A nanobody against a Paenibacillus DUF2642 domain-containing protein

The target, a DUF2642 domain-containing protein from Paenibacillus: MNSNQMFNYNVNQPFPHPPTSHHVVVHPVDPYVVETLKSMIGKYVVLETTRGRIDGCVVDSKPDHVILDVYGKKFFVRISEIVWIMPN

The starting nanobody: QVQLQESGGGLVQAGGSLRLSCAASGSIVRIISMGWYRQAPGKEREFVAGIYGDGYTYYADSVKGRFTISRDNDTVYLQMNSLKPEDTAVYYCAATVVVRGGDYDYYDYWGQGTQVTVSS

A model of the two together, with the target as the first chain:
Amino acid sequence: MNSNQMFNYNVNQPFPHPPTSHHVVVHPVDPYVVETLKSMIGKYVVLETTRGRIDGCVVDSKPDHVILDVYGKKFFVRISEIVWIMPN
Amino acid sequence: QVQLQESGGGLVQAGGSLRLSCAASGSIVRIISMGWYRQAPGKEREFVAGIYGDGYTYYADSVKGRFTISRDNDTVYLQMNSLKPEDTAVYYCAATVVVRGGDYDYYDYWGQGTQVTVSS
């Protein structure tokens, strides 16, 4: 089977996918999250990330990541991977 | 621009106690964290204890229950009780701070170290 026939003959789908109308424009920077994290500099926090929890002291926050001090090591956590923030 | 000065090291018998001090001075806007590391001869430097700007404390497993970190303004203390020969090391104070007029949002500083020797 060639790929042209396969994709062309899927026109029998009852609901064609409209262009871009299912596309949600997500703000590429979360300025309120960044502001919140900056207000927590020097404080112990718990972050839930998409890959697990991490806790430590907020050192700084940049538009795309937060820096935590965890037992003297700096962890650079992408803000896009943060699910929730629990301050102490 | 920031200096850390350790004091309080020395020679002590096993089971004894020592209290280390580390005073931070210079163009400090905010102390984010302060803490202690140690390095025994032939070993890598290891974390001992830390205290965050909000007062939260944390410890390496090897010292929990025996060491207590505390802070008064820009001075951090390490109370070391029930000392063992394996605690023998050079103890270094370290800090992460925001400094006035700096190019970065934070800087790391280290003291020169203070020797702690625990005899059997």

The site lies mostly on the target's strands. It offers backbone hydrogen bonds around Gly42, aromatic rings at Tyr44 and Tyr71, a hydrophobic patch at Val59 and Ile67, and charges at Lys43, Asp60, Lys62, Asp69 and Lys74. The nanobody meets it with all three CDR loops and part of its framework. Numbering is sequential along each chain and follows no antibody scheme.

Every structure and every change in binding described here is computed, not measured. All mutations are in the nanobody, and each design is built on and compared with the baseline, the best design so far.

1. What happens with lysine in place of Asp54, in CDR2? Prediction: the design scores below the baseline. Asp54 lies against target Lys43 and hydrogen-bonds to the target backbone at Gly42 and Tyr44. A positive charge beside Lys43 may be a cost in this particular setting, but the variant has no reliable binding pose to confirm it.

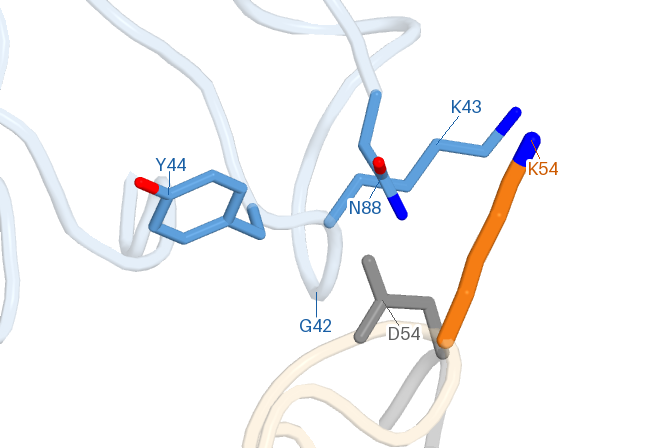
Lysine (orange) in place of Asp54 (gray), overlaid on the baseline pose, with target Gly42, Lys43 and Tyr44 in blue. Dashes in these pictures mark polar contacts in a single prediction; only those that persist from model to model count as bonds in the text.

2. What about histidine in place of Ile32, phenylalanine in place of Tyr56, asparagine in place of Tyr58 and valine in place of Tyr106? Prediction: the set is expected to reduce affinity. Ile32 in CDR1 and Tyr106 in CDR3 both cover target Val59, while CDR2's Tyr56 and Tyr58 meet target Tyr44 and Tyr71, respectively. Lost nonpolar packing is a plausible cause, though the new contacts are uncertain.

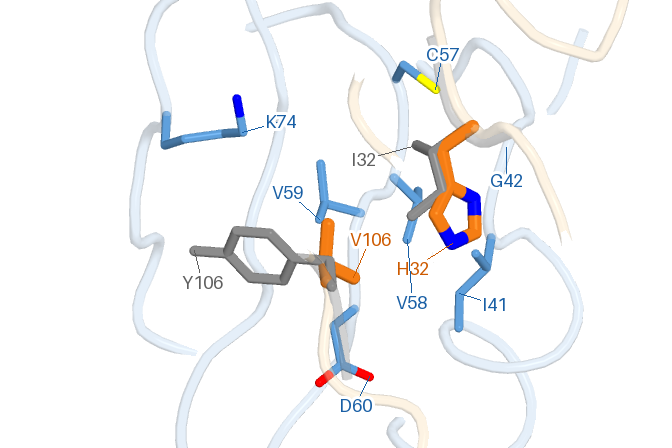
Histidine in place of Ile32 and valine in place of Tyr106, on the baseline pose near target Ile41 and Val59.

3. How does the nanobody fare with phenylalanine in place of Arg30, tryptophan in place of Tyr56 and histidine in place of Tyr106? Prediction: it is expected to bind worse. Arg30, in CDR1, hydrogen-bonds to the backbone of target Ile41, which a phenylalanine side chain cannot do. Histidine may also suit target Val59 and Ile67 less well than the larger tyrosine ring. Without a dependable pose, both remain inferences.

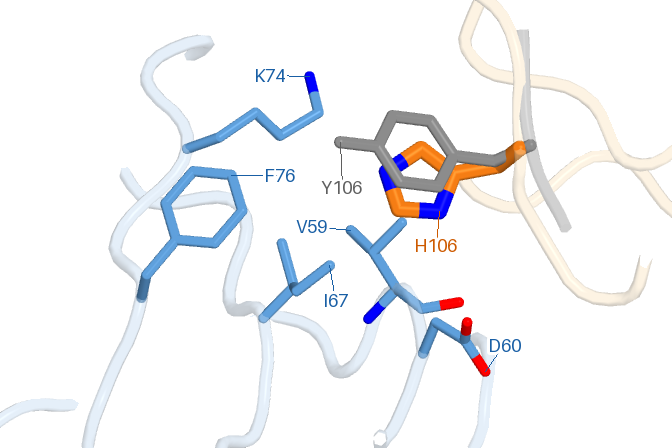
Histidine in place of Tyr106, on the baseline pose near target Val59, Ile67 and Phe76.

4. What follows from leucine in place of Ile32, serine in place of Asp54 and threonine in place of Tyr58? Prediction: the combination is deleterious. Leucine keeps the hydrophobic character that faces target Ile41 and Val59 but alters its shape. Serine removes a charge beside target Lys43, and threonine removes the ring against target Tyr71. The modelled complex is too uncertain to separate these effects.

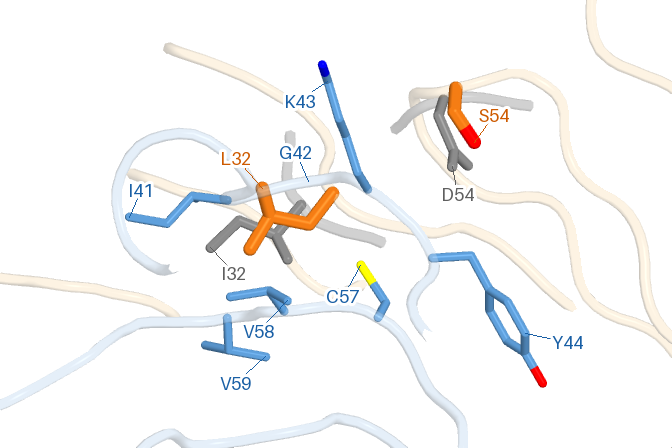
Leucine in place of Ile32 and serine in place of Asp54, with target Ile41, Lys43 and Val59.

5. Suppose we put tryptophan in place of Tyr52, valine in place of Tyr56, phenylalanine in place of Tyr58 and tyrosine in place of Thr96? Prediction: this scores below the baseline. Tyr52, in CDR2, rests on target Tyr44, Gly56 and Cys57 and hydrogen-bonds to the backbone of target Asp69. Thr96, in CDR3, hydrogen-bonds to target Lys74. Larger rings might crowd both spots, but their placement is unresolved.

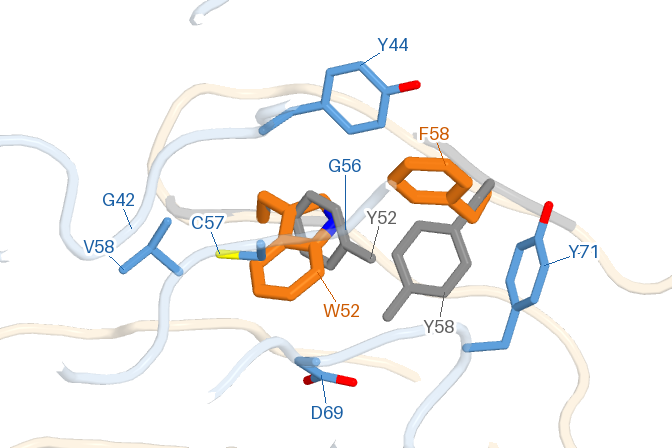
Tryptophan in place of Tyr52 and phenylalanine in place of Tyr58, on the baseline pose near target Tyr44, Cys57 and Tyr71.

6. What comes of serine in place of both Gly53 and Asp54, lysine in place of Thr96 and threonine in place of Asp105? Prediction: together they are damaging. Lysine puts a positive charge where Thr96 bonds to target Lys74, and threonine cannot keep Asp105's salt bridge to target Lys62. A poorer charge match could be responsible, although no clear binding arrangement emerges.

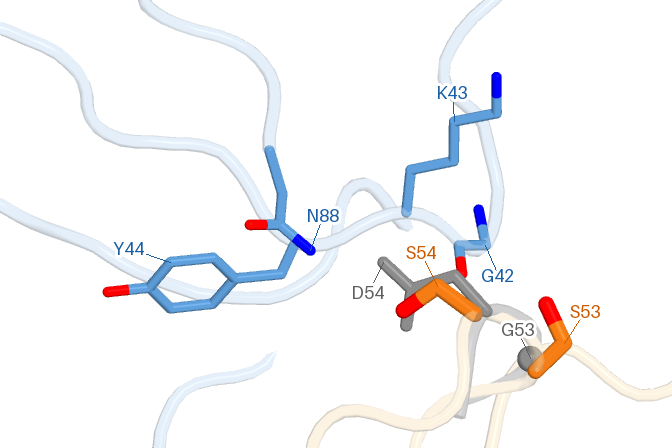
Serine in place of Gly53 and Asp54, on the baseline pose near target Gly42, Lys43 and Tyr44.

7. And tyrosine in place of Ile32, histidine in place of Gly53, tryptophan in place of Tyr58 and glutamine in place of Thr96? Prediction: lower affinity is expected. The original residues already touch target Val59, Gly42, Tyr71 and Lys74, respectively, and every replacement is larger. The added bulk may keep the nanobody from seating, though the new contacts cannot be read reliably.

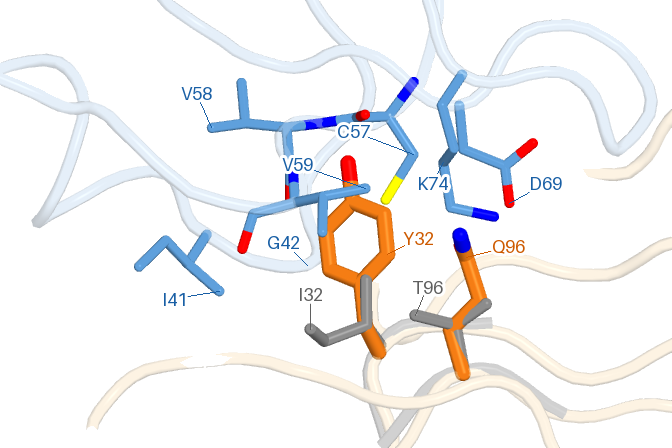
Tyrosine in place of Ile32 and glutamine in place of Thr96, on the baseline pose near target Val59 and Lys74.

8. What is the effect of leucine in place of Arg30, histidine in place of Gly53, tyrosine in place of Thr96 and asparagine in place of Asp105? Prediction: modelled binding is worse. The mutations replace side chains that hydrogen-bond to target Ile41 and Lys74 and form a salt bridge with target Lys62. Disturbing these polar links may matter, but the variant's position on the target is in doubt.

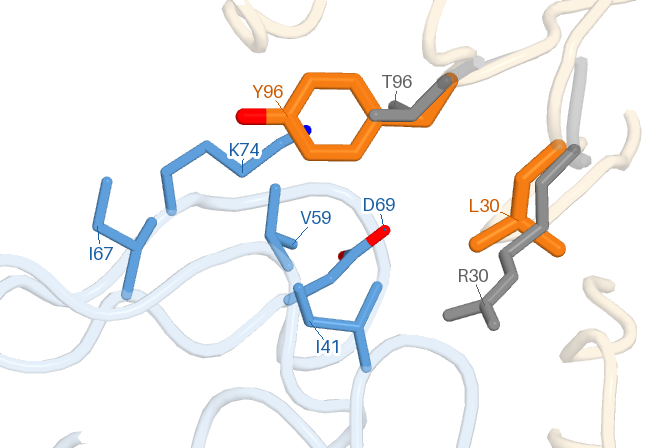
Tyrosine in place of Thr96 and leucine in place of Arg30, on the baseline pose near target Ile41 and Lys74.

9. How about alanine in place of Ser33, arginine in place of Tyr56 and phenylalanine in place of Tyr106? Prediction: the trio is deleterious. Alanine lacks the hydroxyl with which Ser33, in CDR1, bonds to target Asp69, and arginine swaps a ring for a charge beside target Tyr44. Phenylalanine could still cover target Val59 and Ile67, but there is no trustworthy pose to check.

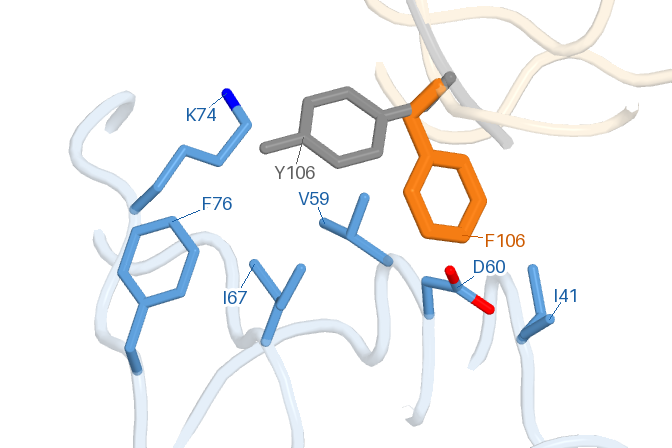
Phenylalanine in place of Tyr106, on the baseline pose near target Val59, Ile67 and Phe76.

10. What does tryptophan in place of Tyr58 do alone? Prediction: it scores below the baseline. Tyr58 lies against target Tyr71, and where tryptophan would settle is unclear. Since both are aromatic, the result suggests that a ring is not enough here, and that its size or its hydroxyl also counts.

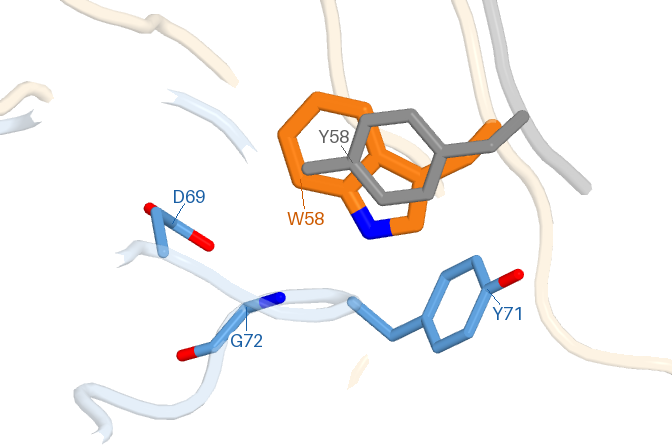
Tryptophan in place of Tyr58, with target Asp69, Tyr71 and Gly72.

11. What about methionine in place of Tyr52? Prediction: the mutation is expected to reduce affinity, so the starting nanobody remains the baseline. Methionine gives up the ring against target Tyr44, Gly56 and Cys57, along with the hydroxyl that can bond to the target backbone. It may occupy much of the same space with less return, though its own contacts are undetermined.

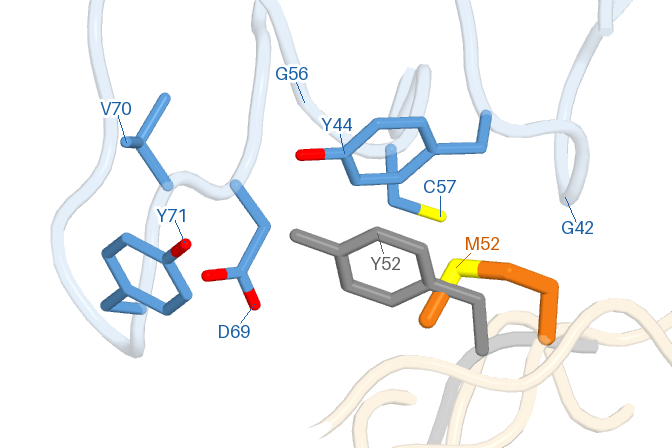
Methionine in place of Tyr52, with target Tyr44, Cys57 and Asp69.

12. And alanine in place of Tyr52? Prediction: the design is expected to bind far better, and it becomes the baseline. Alanine only grazes target Gly42, Lys43, Tyr44 and Cys57. The tyrosine's hydrogen bond goes, as does the one from nanobody Asp54 to target Tyr44. However, nanobody Ser33 now meets target Cys57, and framework Tyr37 reaches target Tyr71 and Gly72. A small side chain apparently lets the surrounding surface settle onto the target, so a residue with many contacts can still be in the way.

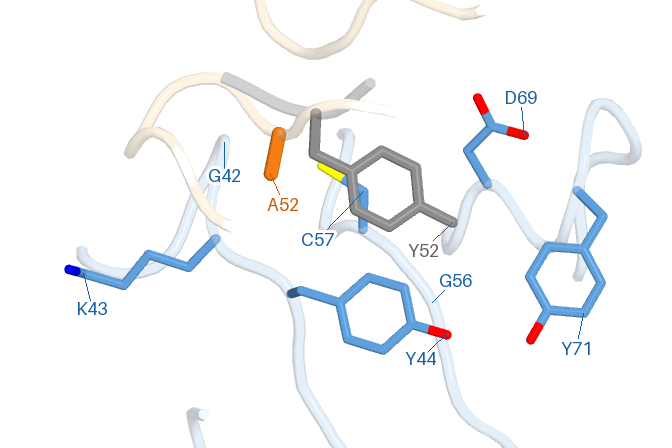
Alanine in place of Tyr52, with target Gly42, Tyr44, Cys57 and Tyr71.

13. With Ala52 carried forward, what comes of threonine in place of Ile28, glutamate in place of Gly53 and lysine in place of Asp54? Prediction: the set is advantageous, and all three join the baseline. Glu53 and Lys54 keep their backbone hydrogen bonds to target Gly42 and now also press against it, with Lys54 still beside target Lys43. Position 28 makes no lasting contact before or after. Nanobody Ile32 shifts from target Ile41 to Gly42, Thr96 gains packing against target Lys74, and Tyr106 reaches target Phe76. Nanobody Asp105 loses both its salt bridge to target Lys62 and its like-charge approach to target Asp60. Lys54 scores worse alone in design 1, so either its new neighbours accommodate it or the other mutations outweigh its cost.

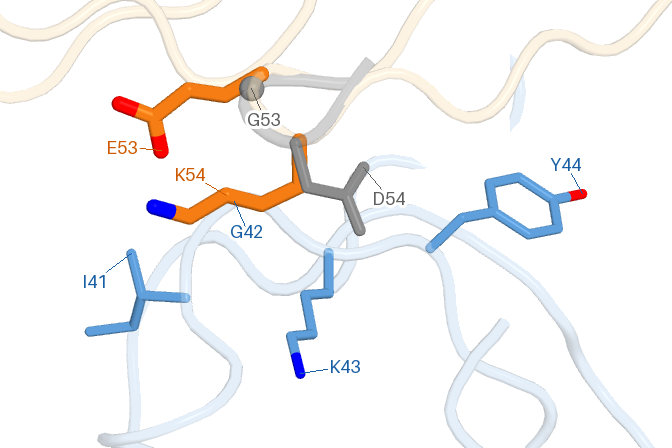
Lysine in place of Asp54 and glutamate in place of Gly53, with target Gly42 and Lys43.

14. What happens with isoleucine in place of Tyr58, serine in place of Thr96, proline in place of Val98 and leucine in place of Tyr104? Prediction: the design scores far below the baseline. Tyr58 now spans target Tyr44 and Tyr71. In CDR3, Thr96 meets target Val59 and Lys74, Val98 brushes target Val59, and Tyr104 lies against target Asp60. Losing the ring at 58 or constraining the loop with proline could hurt, but no convincing pose decides the matter.

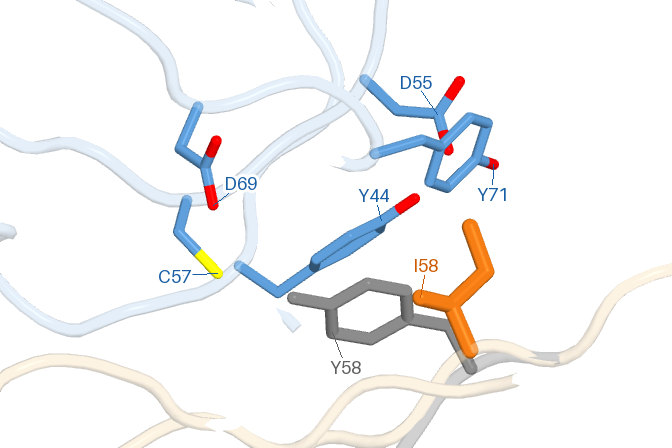
Isoleucine in place of Tyr58, on the baseline pose near target Tyr44, Cys57 and Tyr71.

15. How do aspartate in place of Ser33, phenylalanine in place of both Ala52 and Tyr56, and glutamate in place of Tyr104 fare? Prediction: they are strongly damaging as a group. The complex is poorly defined, but the old contacts suggest reasons. Asp33 and Glu104 would bring negative charges toward target Asp69 and Asp60, respectively, and Phe52 restores bulk where removing it is predicted to help.

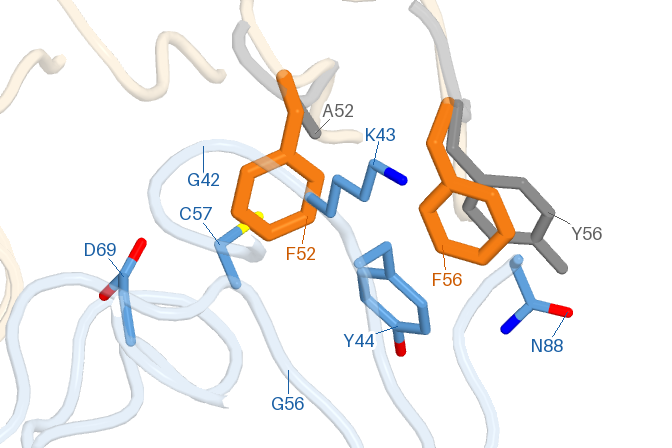
Phenylalanine in place of Ala52 and Tyr56, on the baseline pose near target Tyr44, Cys57 and Asn88.

16. What follows from glutamate in place of Met34, phenylalanine in place of Tyr56, serine in place of Arg100 and histidine in place of Tyr104? Prediction: the set is expected to enhance affinity, and all four are kept. Phe56 rests on target Tyr44 and Asn88 just as the tyrosine does, so the hydroxyl seems dispensable. Positions 34 in CDR1 and 100 in CDR3 have no persistent target contact in either form, and His104 gives up the contact with target Asp60. These contacts do not explain the gain.

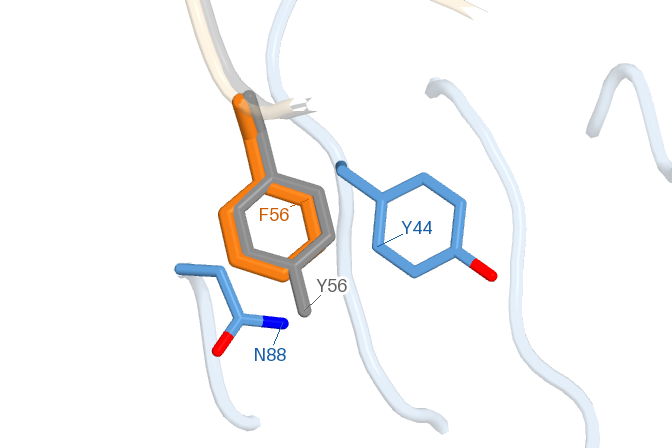
Phenylalanine in place of Tyr56, with target Tyr44 and Asn88.

Design 16 is the best overall. It scores far above the start, and its interface is predicted with confidence. It carries Thr28, Glu34, Ala52, Glu53, Lys54, Phe56, Ser100 and His104.

Its sequence: QVQLQESGGGLVQAGGSLRLSCAASGSTVRIISEGWYRQAPGKEREFVAGIAEKGFTYYADSVKGRFTISRDNDTVYLQMNSLKPEDTAVYYCAATVVVSGGDHDYYDYWGQGTQVTVSS

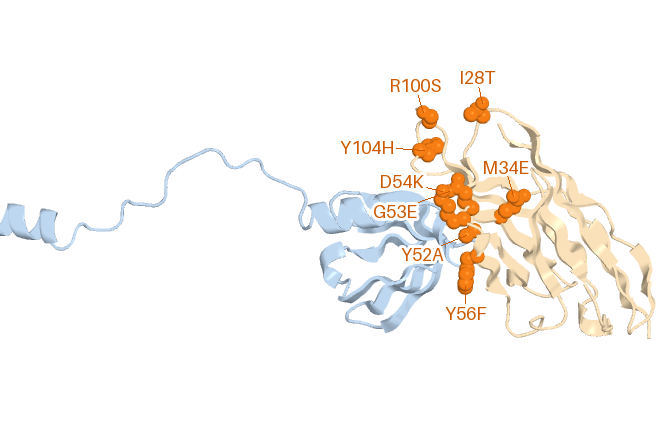
The final complex, with the target pale blue, the nanobody pale orange and the side chains that differ from the start as orange spheres.

What, then, does this target want from a binder? Most clearly, the predictions favor a small side chain at nanobody position 52, where alanine alone gives a large gain. Around it they favor aromatic rings, with Phe56 and Tyr58 against target Tyr44, and Tyr37, Phe47 and Tyr58 against target Tyr71. Positions 53 and 54 hold target Gly42 through their backbones and accept glutamate and lysine together in the Ala52 setting.

The best model also covers target Val59 with nanobody Ile32 and Tyr106 and keeps several polar pairings. Arg30 bonds to the backbone of target Ile41, Ser33 to target Asp69, and Thr96 and Asp108 to target Lys74, while Asp105 again forms its salt bridge with target Lys62.

The predictions disfavor bulk at position 52 and tryptophan at 58. More tentatively, because these mutations appear only in groups, they argue against an acid at 33, a large or positive side chain at 96, and replacing Ile32, Tyr58 or Tyr106 with smaller or more polar residues.